User: A histidine on a loop marks the site I am interested in, on a cadherin domain of human Protocadherin-16. What makes an antibody Fv better against it?

Target: QAGSLDLQIDEEQPAGTLIGDISAGLPAGTAAPLMYFISAQEGSGVGTDLAIDEHSGVVRTARVLDREQRDRYRFTAVTPDGATVEVTVRVADINDHAPAF

Starting Fv: VH: QVQLVQSGAEVKKPGASVKVSCKASGYILTLYAIHWVRQAPGQGLEWMGYIDPGEGKTKYNEKFKGKATMTSDTSASTAYMELSSLRSDDTAVYYCARFQFISSNLKVYWGQGTTVTVSS VL: DIVMTQSPSTLSASVGDRVTITCKASQSIYSYLAWYQQKPGKAPKLLISDASTLKSGVPSRFSGSGSGTEFTLTISSLQPDDFATYFCQQLLNDSRTFGQGTKLEIK

Folding the sequences together gives this model.
């Protein structure tokens, strides 16, 4: 069982800003797992720049993100039943929104 | 650097209450639950429960429901645990702790512990 | 509730001995188990996570094994600094329950 999840967050948001929920990448009708085993490459910034609650699946910023420093994060979430979700968090340029005038 | 610093030792009489604080630094308190762990003299570690400081959500070990109340003050970066109706068998060291588990690697940050002594 | 049961409760051993401590879970916790060492008056020190992953700075004489419901902590050649109390802890759910502890004493 494999899923993918593509999340986005604007750069320069305060630490603690909600990004998303890993459960959105599970197959429809999947019961909420007791936990997620989070796996990420060393040096990827996942363990330092993101805060991932391994029981709820909630993902938040752990610091203010800077797109010029790092424009994406990737990690794998595995459930005890062996389901996998490949998660990508993209950091959007704060000026990606059209100005209103 | 993540650090949890607890309030100082307390001596109380039976029937009183006590509120132990756990001040967090090096991270934003709302990002991780704060767990409370009890250790009576010469005894093992007992998980008491946690608070999710961001949402004020709590979960208690059934043994401590009605005895312990866990709260937080996000503006002070501090979690609290209050023990009510103290008895002599509430004498223990109380720890706060924060857990993070990624890539088979658990990181645990313990407070230094707060000794609560209940005696007449 | 997940109950963690350690054995033995007390273990007497000499420097240089190989010792093994067992932790049993009341239901499968897969590999989601940690081992701690605690010395009097100090907070517990994490030794092993995910059943077998040794924490940085922990001596290689410590090792962990097991999965499902039965887990072991092994010290291959006991050193004076290793006399302490050891705890297992399940990590499967958000209740951070511990085993009751194993006191390792000098013989």
């Amino acid at each position: 069982q494999a899923g993918s999840l593509d999340l986005q967050i604007d750069e320069e948001q305060p630490a603690g800003t909600l990004i998303g929920d890993i459960s959105a990448g599970l197959p429809a009708g999947t019961a909420a797992p007791l936990m997620y085993f989070i796996s990420a490459q060393e040096g990827s910034g996942v363990g330092t720049d993101l805060a991932i609650d391994e029981h709820s699946g909630v993902v938040r910023t752990a610091r203010v993100l800077d797109r010029e420093q790092r424009d994406r994060y990737r990690f794998t979430a595995v459930t005890p039943d062996g389901a996998t979700v490949e998660v990508t968090v993209r950091v959007a340029d704060i000026n990606d929104h059209a100005p209103a005038f | 650097q993540v650090q949890l610093v607890q309030s100082g030792a307390e001596v109380k009489k039976p029937g009183a209450s006590v509120k132990v604080s756990c001040k967090a630094s090096g991270y934003i308190l709302t990002l991780y639950a704060i767990h409370w762990v009890r250790q009576a003299p010469g005894q093992g570690l007992e998980w008491m429960g946690y608070i999710d400081p961001g949402e004020g959500k709590t979960k208690y070990n059934e043994k401590f429901k009605g005895k312990a109340t866990m709260t937080s003050d996000t503006s002070a970066s501090t979690a609290y645990m209050e023990l009510s109706s103290l008895r002599s068998d509430d004498t223990a060291v109380y720890y706060c702790a924060r857990f993070q588990f990624i890539s088979s690697n658990l990181k645990v940050y313990w407070g230094q512990g707060t000794t609560v002594t209940v005696s007449s | 509730d997940i109950v963690m049961t350690q054995s033995p409760s007390t273990l007497s051993a000499s420097v240089g001995d190989r010792v093994t401590i067992t932790c049993k879970a009341s239901q499968s916790i897969y590999s989601y188990l940690a081992w701690y060492q605690q010395k009097p008056g100090k907070a517990p020190k994490l030794l092993i996570s995910d059943a077998s992953t040794l924490k940085s700075g922990v001596p290689s004489r410590f090792s962990g094994s097991g999965s499902g419901t039965e887990f072991t902590l092994t010290i291959s050649s006991l050193q004076p600094d290793d006399f302490a109390t050891y705890f297992c802890q399940q990590l499967l759910n958000d209740s951070r329950t511990f085993g009751q502890g194993t006191k390792l004493e000098i013989k």

Expert: Every structure and effect here is computed from a predicted interface, and none is confirmed by experiment. Numbering runs sequentially along each chain, without an antibody scheme. Your histidine is target His55, in a loop with Glu54, and the site also includes the strands carrying target Phe37, Ile38 and Ala51.

User: Heavy-chain Ile28, in CDR-H1, rests against target Ala15. What does Ile28Leu do?

Expert: The modelled interaction gets stronger, and the edit is carried forward. Leucine only grazes target Ala15 and Gly16, so the contacts do not explain the gain.

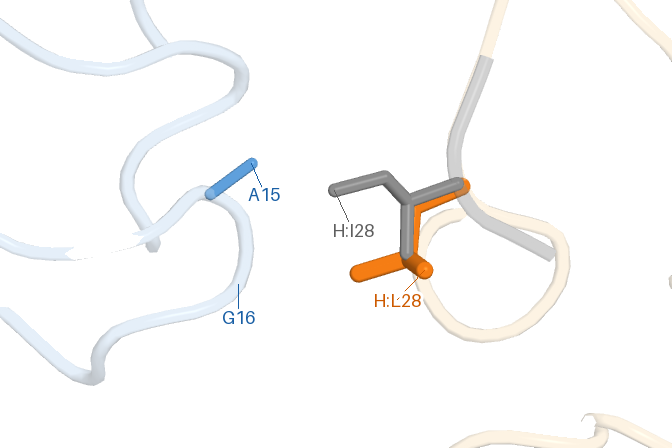
Heavy-chain Ile28Leu beside target Ala15 and Gly16, with the old side chain gray, the new one orange and target residues blue. In every panel, a dashed line is a polar contact in that particular model; the text counts only contacts that most of the models share.

User: Heavy-chain Phe101, in CDR-H3, brushes target Met35, Phe37 and Glu54. What about Phe101Pro?

Expert: Computed binding goes down sharply, and the antibody has no reliable placement. Proline restricts the backbone and removes its amide hydrogen, which may distort this loop.

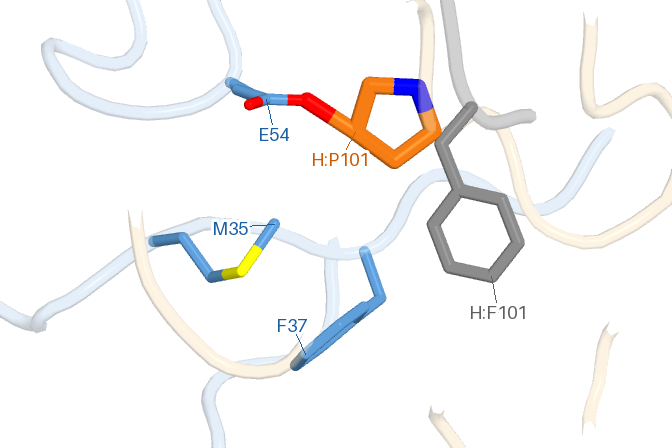
Heavy-chain Phe101Pro with target Met35, Phe37 and Glu54.

User: Heavy-chain Tyr32, in CDR-H1, lies against target Ala51. How does Tyr32Met fare?

Expert: It is predicted to be very harmful, leaving no trustworthy pose. A flexible methionine probably cannot replace the broad, rigid face that the ring offers the small alanine.

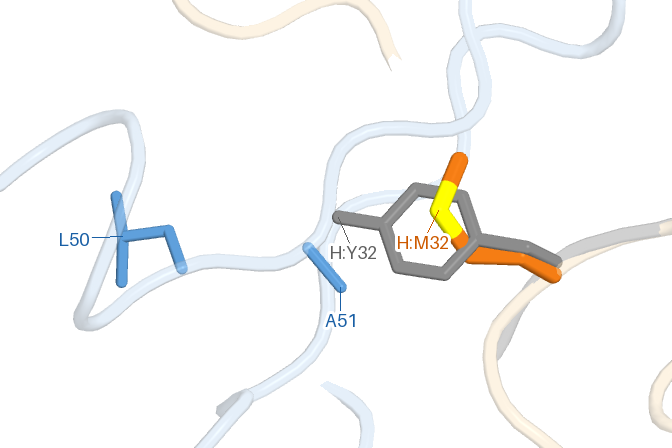
Heavy-chain Tyr32Met, laid onto the earlier pose, with target Leu50 and Ala51.

User: Heavy-chain Ser103, in CDR-H3, pairs backbone to backbone with target Ile38 and hydrogen-bonds to the backbone of target Ala40. And Ser103Gly?

Expert: The modelled interaction gets much weaker, with no dependable pose. Glycine lacks the hydroxyl and loosens the backbone, and either could undermine pairing with the target strand.

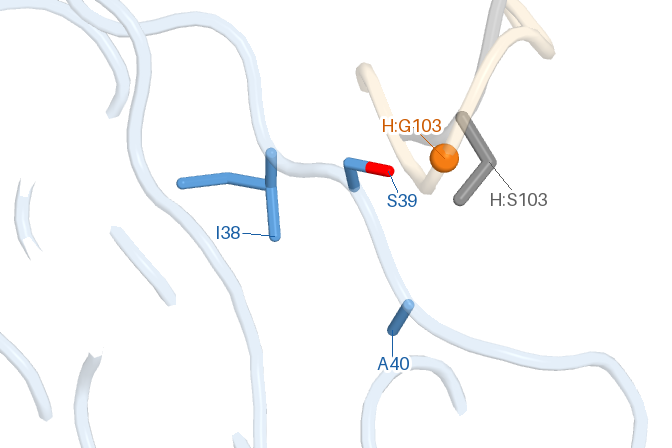
Heavy-chain Ser103Gly with target Ile38, Ser39 and Ala40.

User: Heavy-chain Ile102 sits against target Ile38, and light-chain Arg96, in CDR-L3, forms a salt bridge with target Glu54. What if Ile102Gly and Arg96Tyr come together?

Expert: Computed binding falls far below the best design so far, and the arrangement of the complex is uncertain. A hydrophobic side chain and a positive charge vanish together, so their costs cannot be separated.

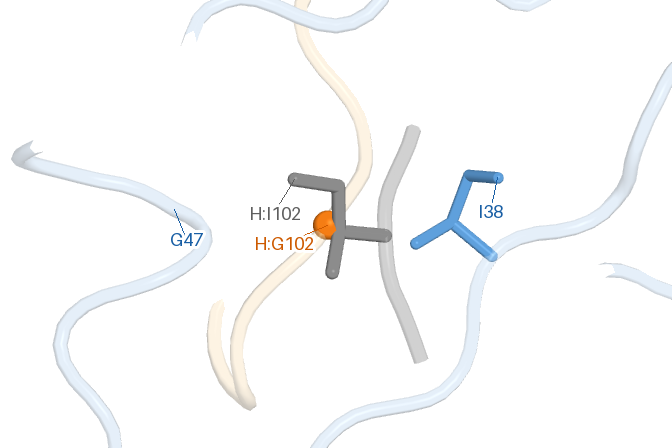
Heavy-chain Ile102Gly, laid onto the earlier pose, with target Ile38 and Gly47.

User: What about heavy-chain Leu28Tyr with light-chain Arg96Gln? The leucine skims target Ala15 and Gly16, and the arginine pairs with target Glu54.

Expert: This design is predicted to be much weaker. Tyrosine leans on target Ala15, while glutamine only grazes target His55. Heavy-chain Phe101 gains packing and a backbone hydrogen bond with target Glu54, and heavy-chain Ser104 meets target Phe37, but heavy-chain Gln100 loses its hydrogen bond to the backbone of target Gly47. The missing salt bridge is a plausible cause, though it is not isolated.

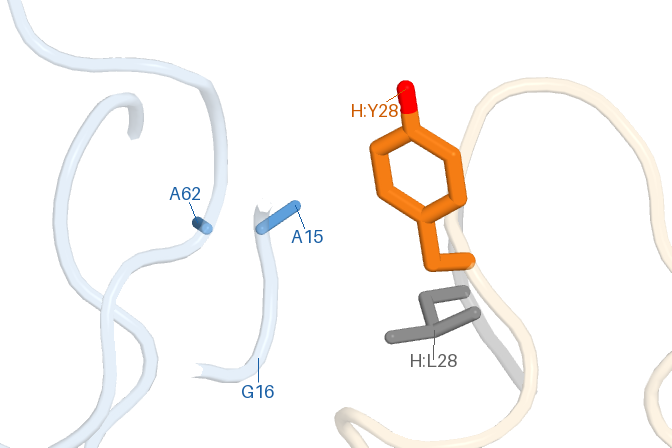
Heavy-chain Leu28Tyr with target Ala15, Gly16 and Ala62.

User: Light-chain Tyr32, in CDR-L1, presses against target Phe37. What follows from Tyr32Gln?

Expert: Computed binding drops steeply, and no convincing pose emerges. The target's phenyl ring probably prefers an aromatic neighbour to a flexible polar amide.

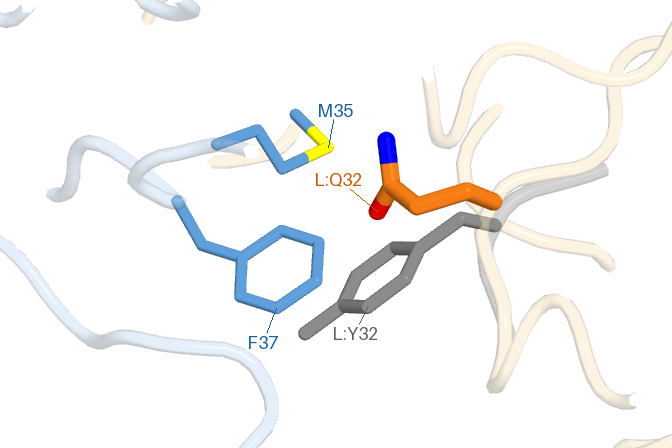
Light-chain Tyr32Gln with target Met35 and Phe37.

User: Back at heavy-chain Tyr32, against target Ala51, what does Tyr32Ile do?

Expert: It is predicted to be very harmful, with no reliable pose. Since methionine also fares badly, hydrophobicity alone seems insufficient. The ring's shape or its hydroxyl may matter.

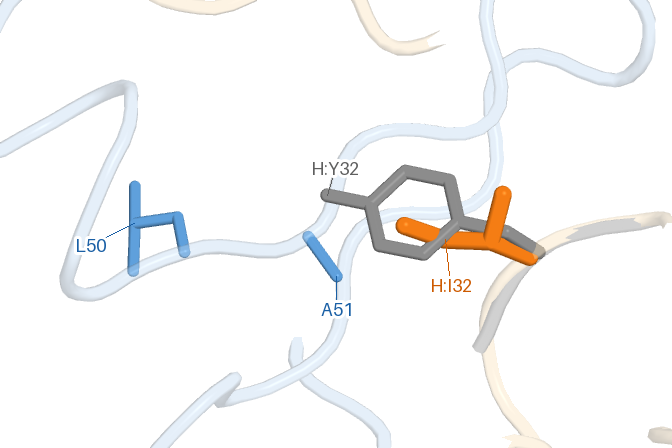
Heavy-chain Tyr32Ile, laid onto the earlier pose, with target Leu50 and Ala51.

User: And heavy-chain Phe101Ile, where the ring lightly touches target Met35, Phe37 and Glu54?

Expert: The modelled interaction gets weaker. Isoleucine just reaches target Ile38 and Glu54, while heavy-chain Leu28 settles against target Ala15. Branching next to the backbone may suit this loop poorly, though less so than proline's constraint.

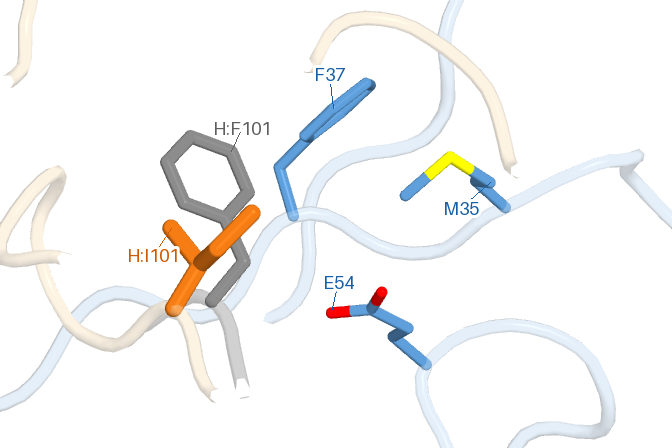
Heavy-chain Phe101Ile with target Met35, Phe37 and Glu54.

User: Heavy-chain Leu31, in CDR-H1, nestles among target Ala51, Arg60 and Ala62, and light-chain Tyr32 meets target Phe37. How do Leu31Asp and Tyr32Phe do together?

Expert: Computed binding goes down a long way, and the antibody cannot be placed with confidence. Burying a charge against alanines may be costly even with an arginine nearby, but the lost tyrosine hydroxyl could also contribute.

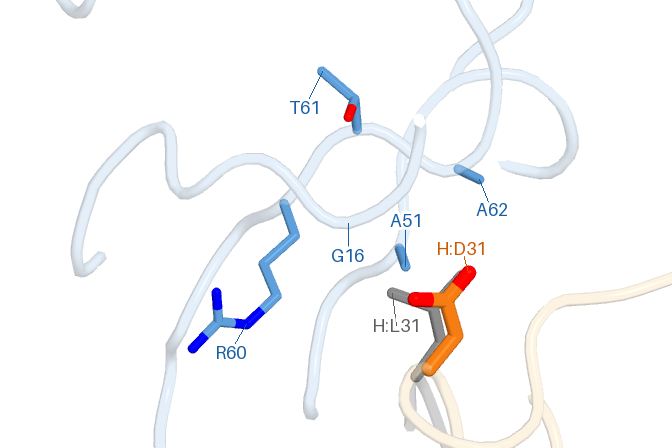
Heavy-chain Leu31Asp, laid onto the earlier pose, with target Ala51, Arg60 and Ala62.

User: Suppose heavy-chain Phe101His comes with light-chain Tyr30Arg, in CDR-L1. The phenylalanine brushes target Met35, Phe37 and Glu54, and the tyrosine grazes target Pro80.

Expert: The modelled interaction gets much stronger, and both edits join the best design so far. Histidine lightly touches target Ile38 and Glu54, and arginine finds no consistent partner. Elsewhere, heavy-chain Leu28, Glu55 and Ile102 gain packing with target Ala15, Ser56 and Val46, respectively. The whole interface may settle better, but neither edit can take the credit alone.

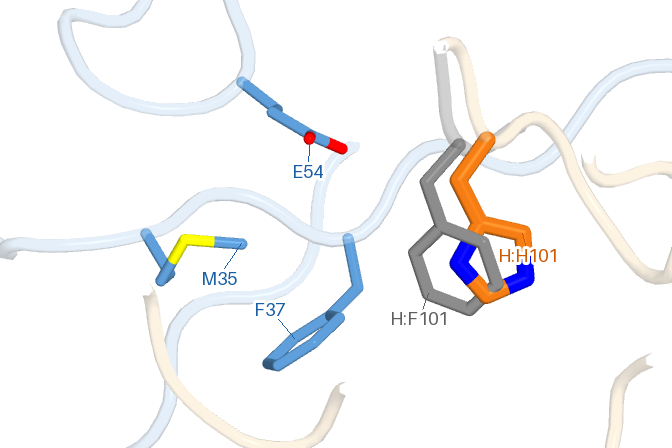
Heavy-chain Phe101His with target Met35, Phe37 and Glu54.

User: Heavy-chain Ile102 now contacts target Ile38 and Val46, while heavy-chain Ser103 hydrogen-bonds with target Ile38, Ser39 and Ala40. What about Ile102Gln plus Ser103Arg?

Expert: The pair is predicted to be very harmful. Glutamine merely skims target Ile38 and Gly47. Arginine keeps the backbone pairing and rests on target Ser39, but loses serine's other hydrogen bonds. Heavy-chain Gln100 also loses its bond to target Gly47. These losses probably outweigh new packing at target Phe37 and Pro80.

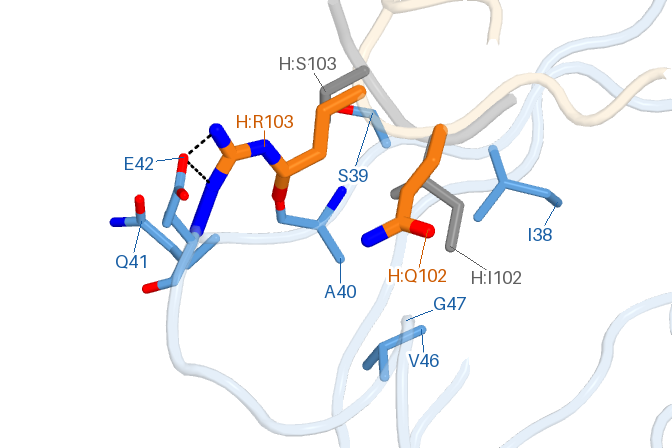
Heavy-chain Ile102Gln and Ser103Arg with target Ile38, Ser39, Ala40, Val46 and Gly47.

User: Heavy-chain Tyr50, in CDR-H2, lies against target His55. What does Tyr50Asn do?

Expert: Computed binding goes down heavily. Asparagine makes no lasting target contact, and heavy-chain Glu55 loses its packing with target Ser56. The shorter side chain likely cannot reach the histidine ring.

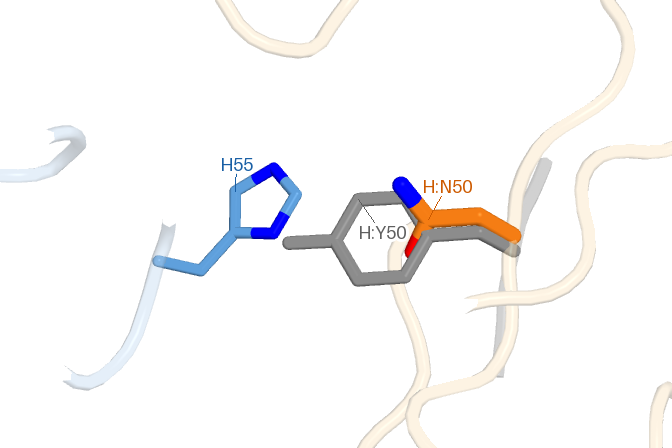
Heavy-chain Tyr50Asn with target His55.

User: Heavy-chain Ala33, in CDR-H1, only just reaches target His55. And Ala33Val?

Expert: This is predicted to be helpful, and it is kept. Valine sits against target His55, and heavy-chain His101 gains a backbone hydrogen bond to target Glu54. The added methyl groups probably fill spare room beside the target histidine.

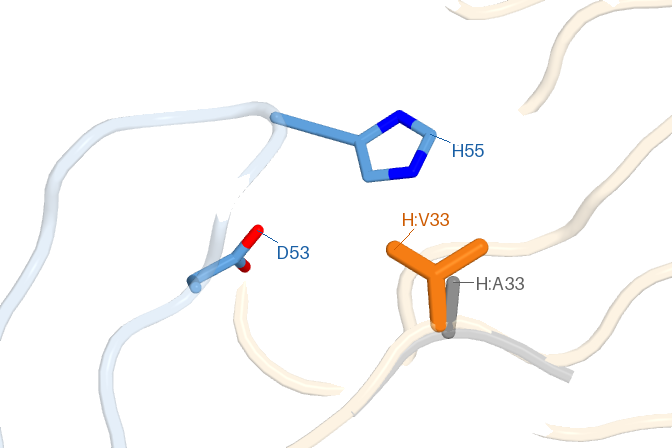
Heavy-chain Ala33Val with target Asp53 and His55.

User: Heavy-chain His35 grazes target His55, and heavy-chain His101 has that backbone bond to target Glu54. What about His35Tyr with His101Lys?

Expert: Together they are predicted to be harmless but bring no clear gain, so neither is kept. Tyrosine packs against target His55 and hydrogen-bonds to it, while lysine preserves the backbone bond, which needs no particular side chain. The edits may each be neutral, or they may cancel.

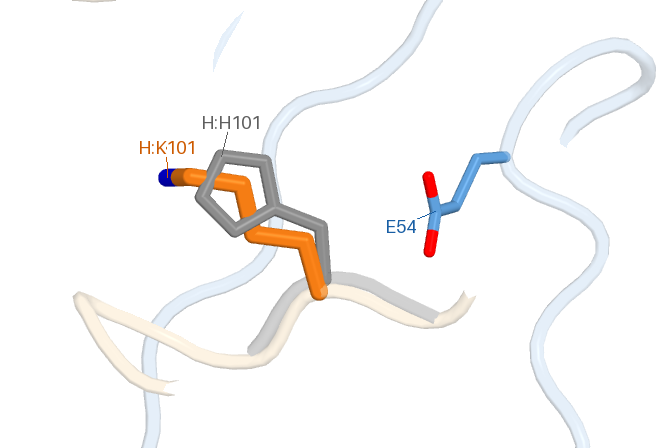
Heavy-chain His101Lys with target Glu54.

User: Heavy-chain Ser103 bonds to the backbones of target Ile38 and Ala40 and touches target Ser39. How does Ser103Phe fare?

Expert: The modelled interaction gets far weaker. Phenylalanine keeps the backbone pairing and contacts target Ala40, Gln41 and Gly47, and the light chain gains packing at target Met35 and Pro80. However, the hydrogen bond to target Ala40 disappears, as does that from heavy-chain Gln100 to target Gly47. Bulk seems a poor substitute for those bonds.

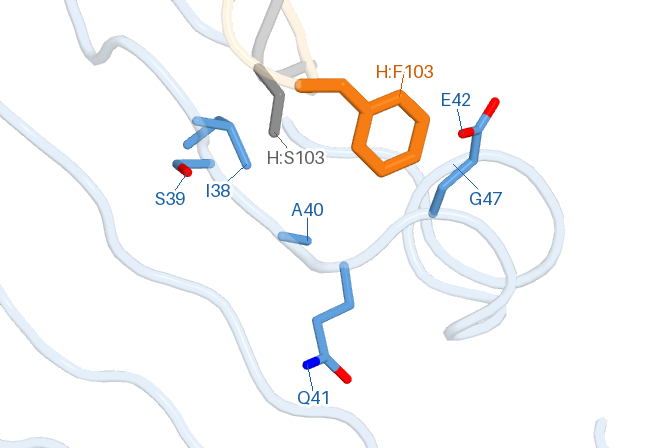
Heavy-chain Ser103Phe with target Ile38, Ala40, Gln41 and Gly47.

User: Heavy-chain Asp52, in CDR-H2, sits near the like charge of target Asp53. What if Asp52Lys accompanies heavy-chain Ser103Arg, replacing the serine along target Ile38 to Ala40?

Expert: Computed binding goes down greatly. Lysine forms a salt bridge with target Asp53, and arginine keeps the backbone pairing but lacks the bond to target Ala40. CDR-H3 gains some packing, while heavy-chain Leu28, Tyr50 and Glu55 lose theirs. Replacing serine is a likely cost, as in the other designs that change it, so the charge reversal cannot be judged alone.

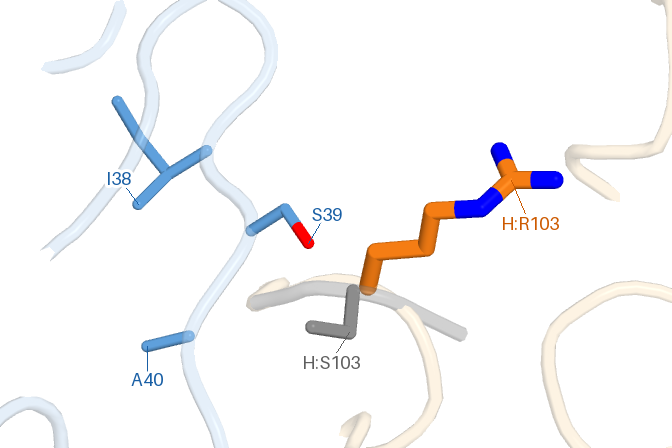
Heavy-chain Ser103Arg with target Ile38, Ser39 and Ala40.

User: Which design comes out best overall?

Expert: It carries heavy-chain Ile28Leu, Ala33Val and Phe101His with light-chain Tyr30Arg. Its predicted binding is far stronger than the starting design's, and its interface is modelled with confidence.

Its sequence: VH: QVQLVQSGAEVKKPGASVKVSCKASGYLLTLYVIHWVRQAPGQGLEWMGYIDPGEGKTKYNEKFKGKATMTSDTSASTAYMELSSLRSDDTAVYYCARFQHISSNLKVYWGQGTTVTVSS VL: DIVMTQSPSTLSASVGDRVTITCKASQSIRSYLAWYQQKPGKAPKLLISDASTLKSGVPSRFSGSGSGTEFTLTISSLQPDDFATYFCQQLLNDSRTFGQGTKLEIK

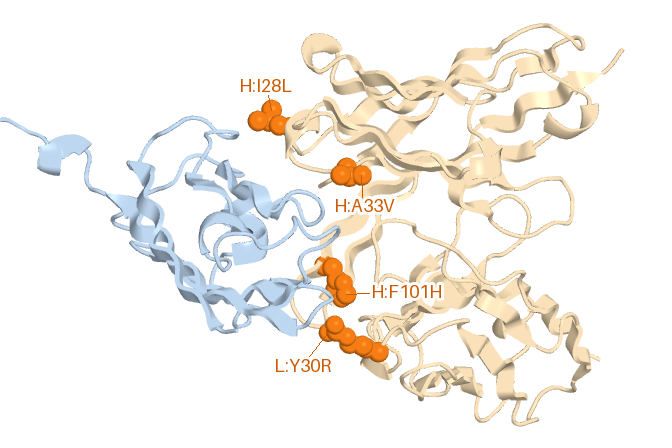
The whole final complex, with the target pale blue, the binder pale orange and side chains that differ from the start as orange spheres.

User: So what does this target want from a binder?

Expert: The predictions favor snug packing around target His55, from an aromatic heavy-chain Tyr50 and a compact hydrophobic heavy-chain Val33. Along target Ile38 to Ala40, they favor a small hydrogen-bonding heavy-chain Ser103. They also favor tyrosine at position 32 in both chains, the heavy-chain one against target Ala51 and the light-chain one against target Phe37.

Support is less direct for hydrophobic heavy-chain Leu31 and Ile102, and for positive light-chain Arg96, because these change only in paired edits. The same holds for heavy-chain His101 and light-chain Arg30, which in the final model hydrogen-bond to target Glu54 and the backbone of target Pro80, respectively.

The predictions argue against proline or isoleucine at heavy-chain 101, glycine or bulky residues at heavy-chain 103, and nonaromatic replacements for those tyrosines. Added contacts alone do not ensure better computed binding, especially when existing hydrogen bonds are lost.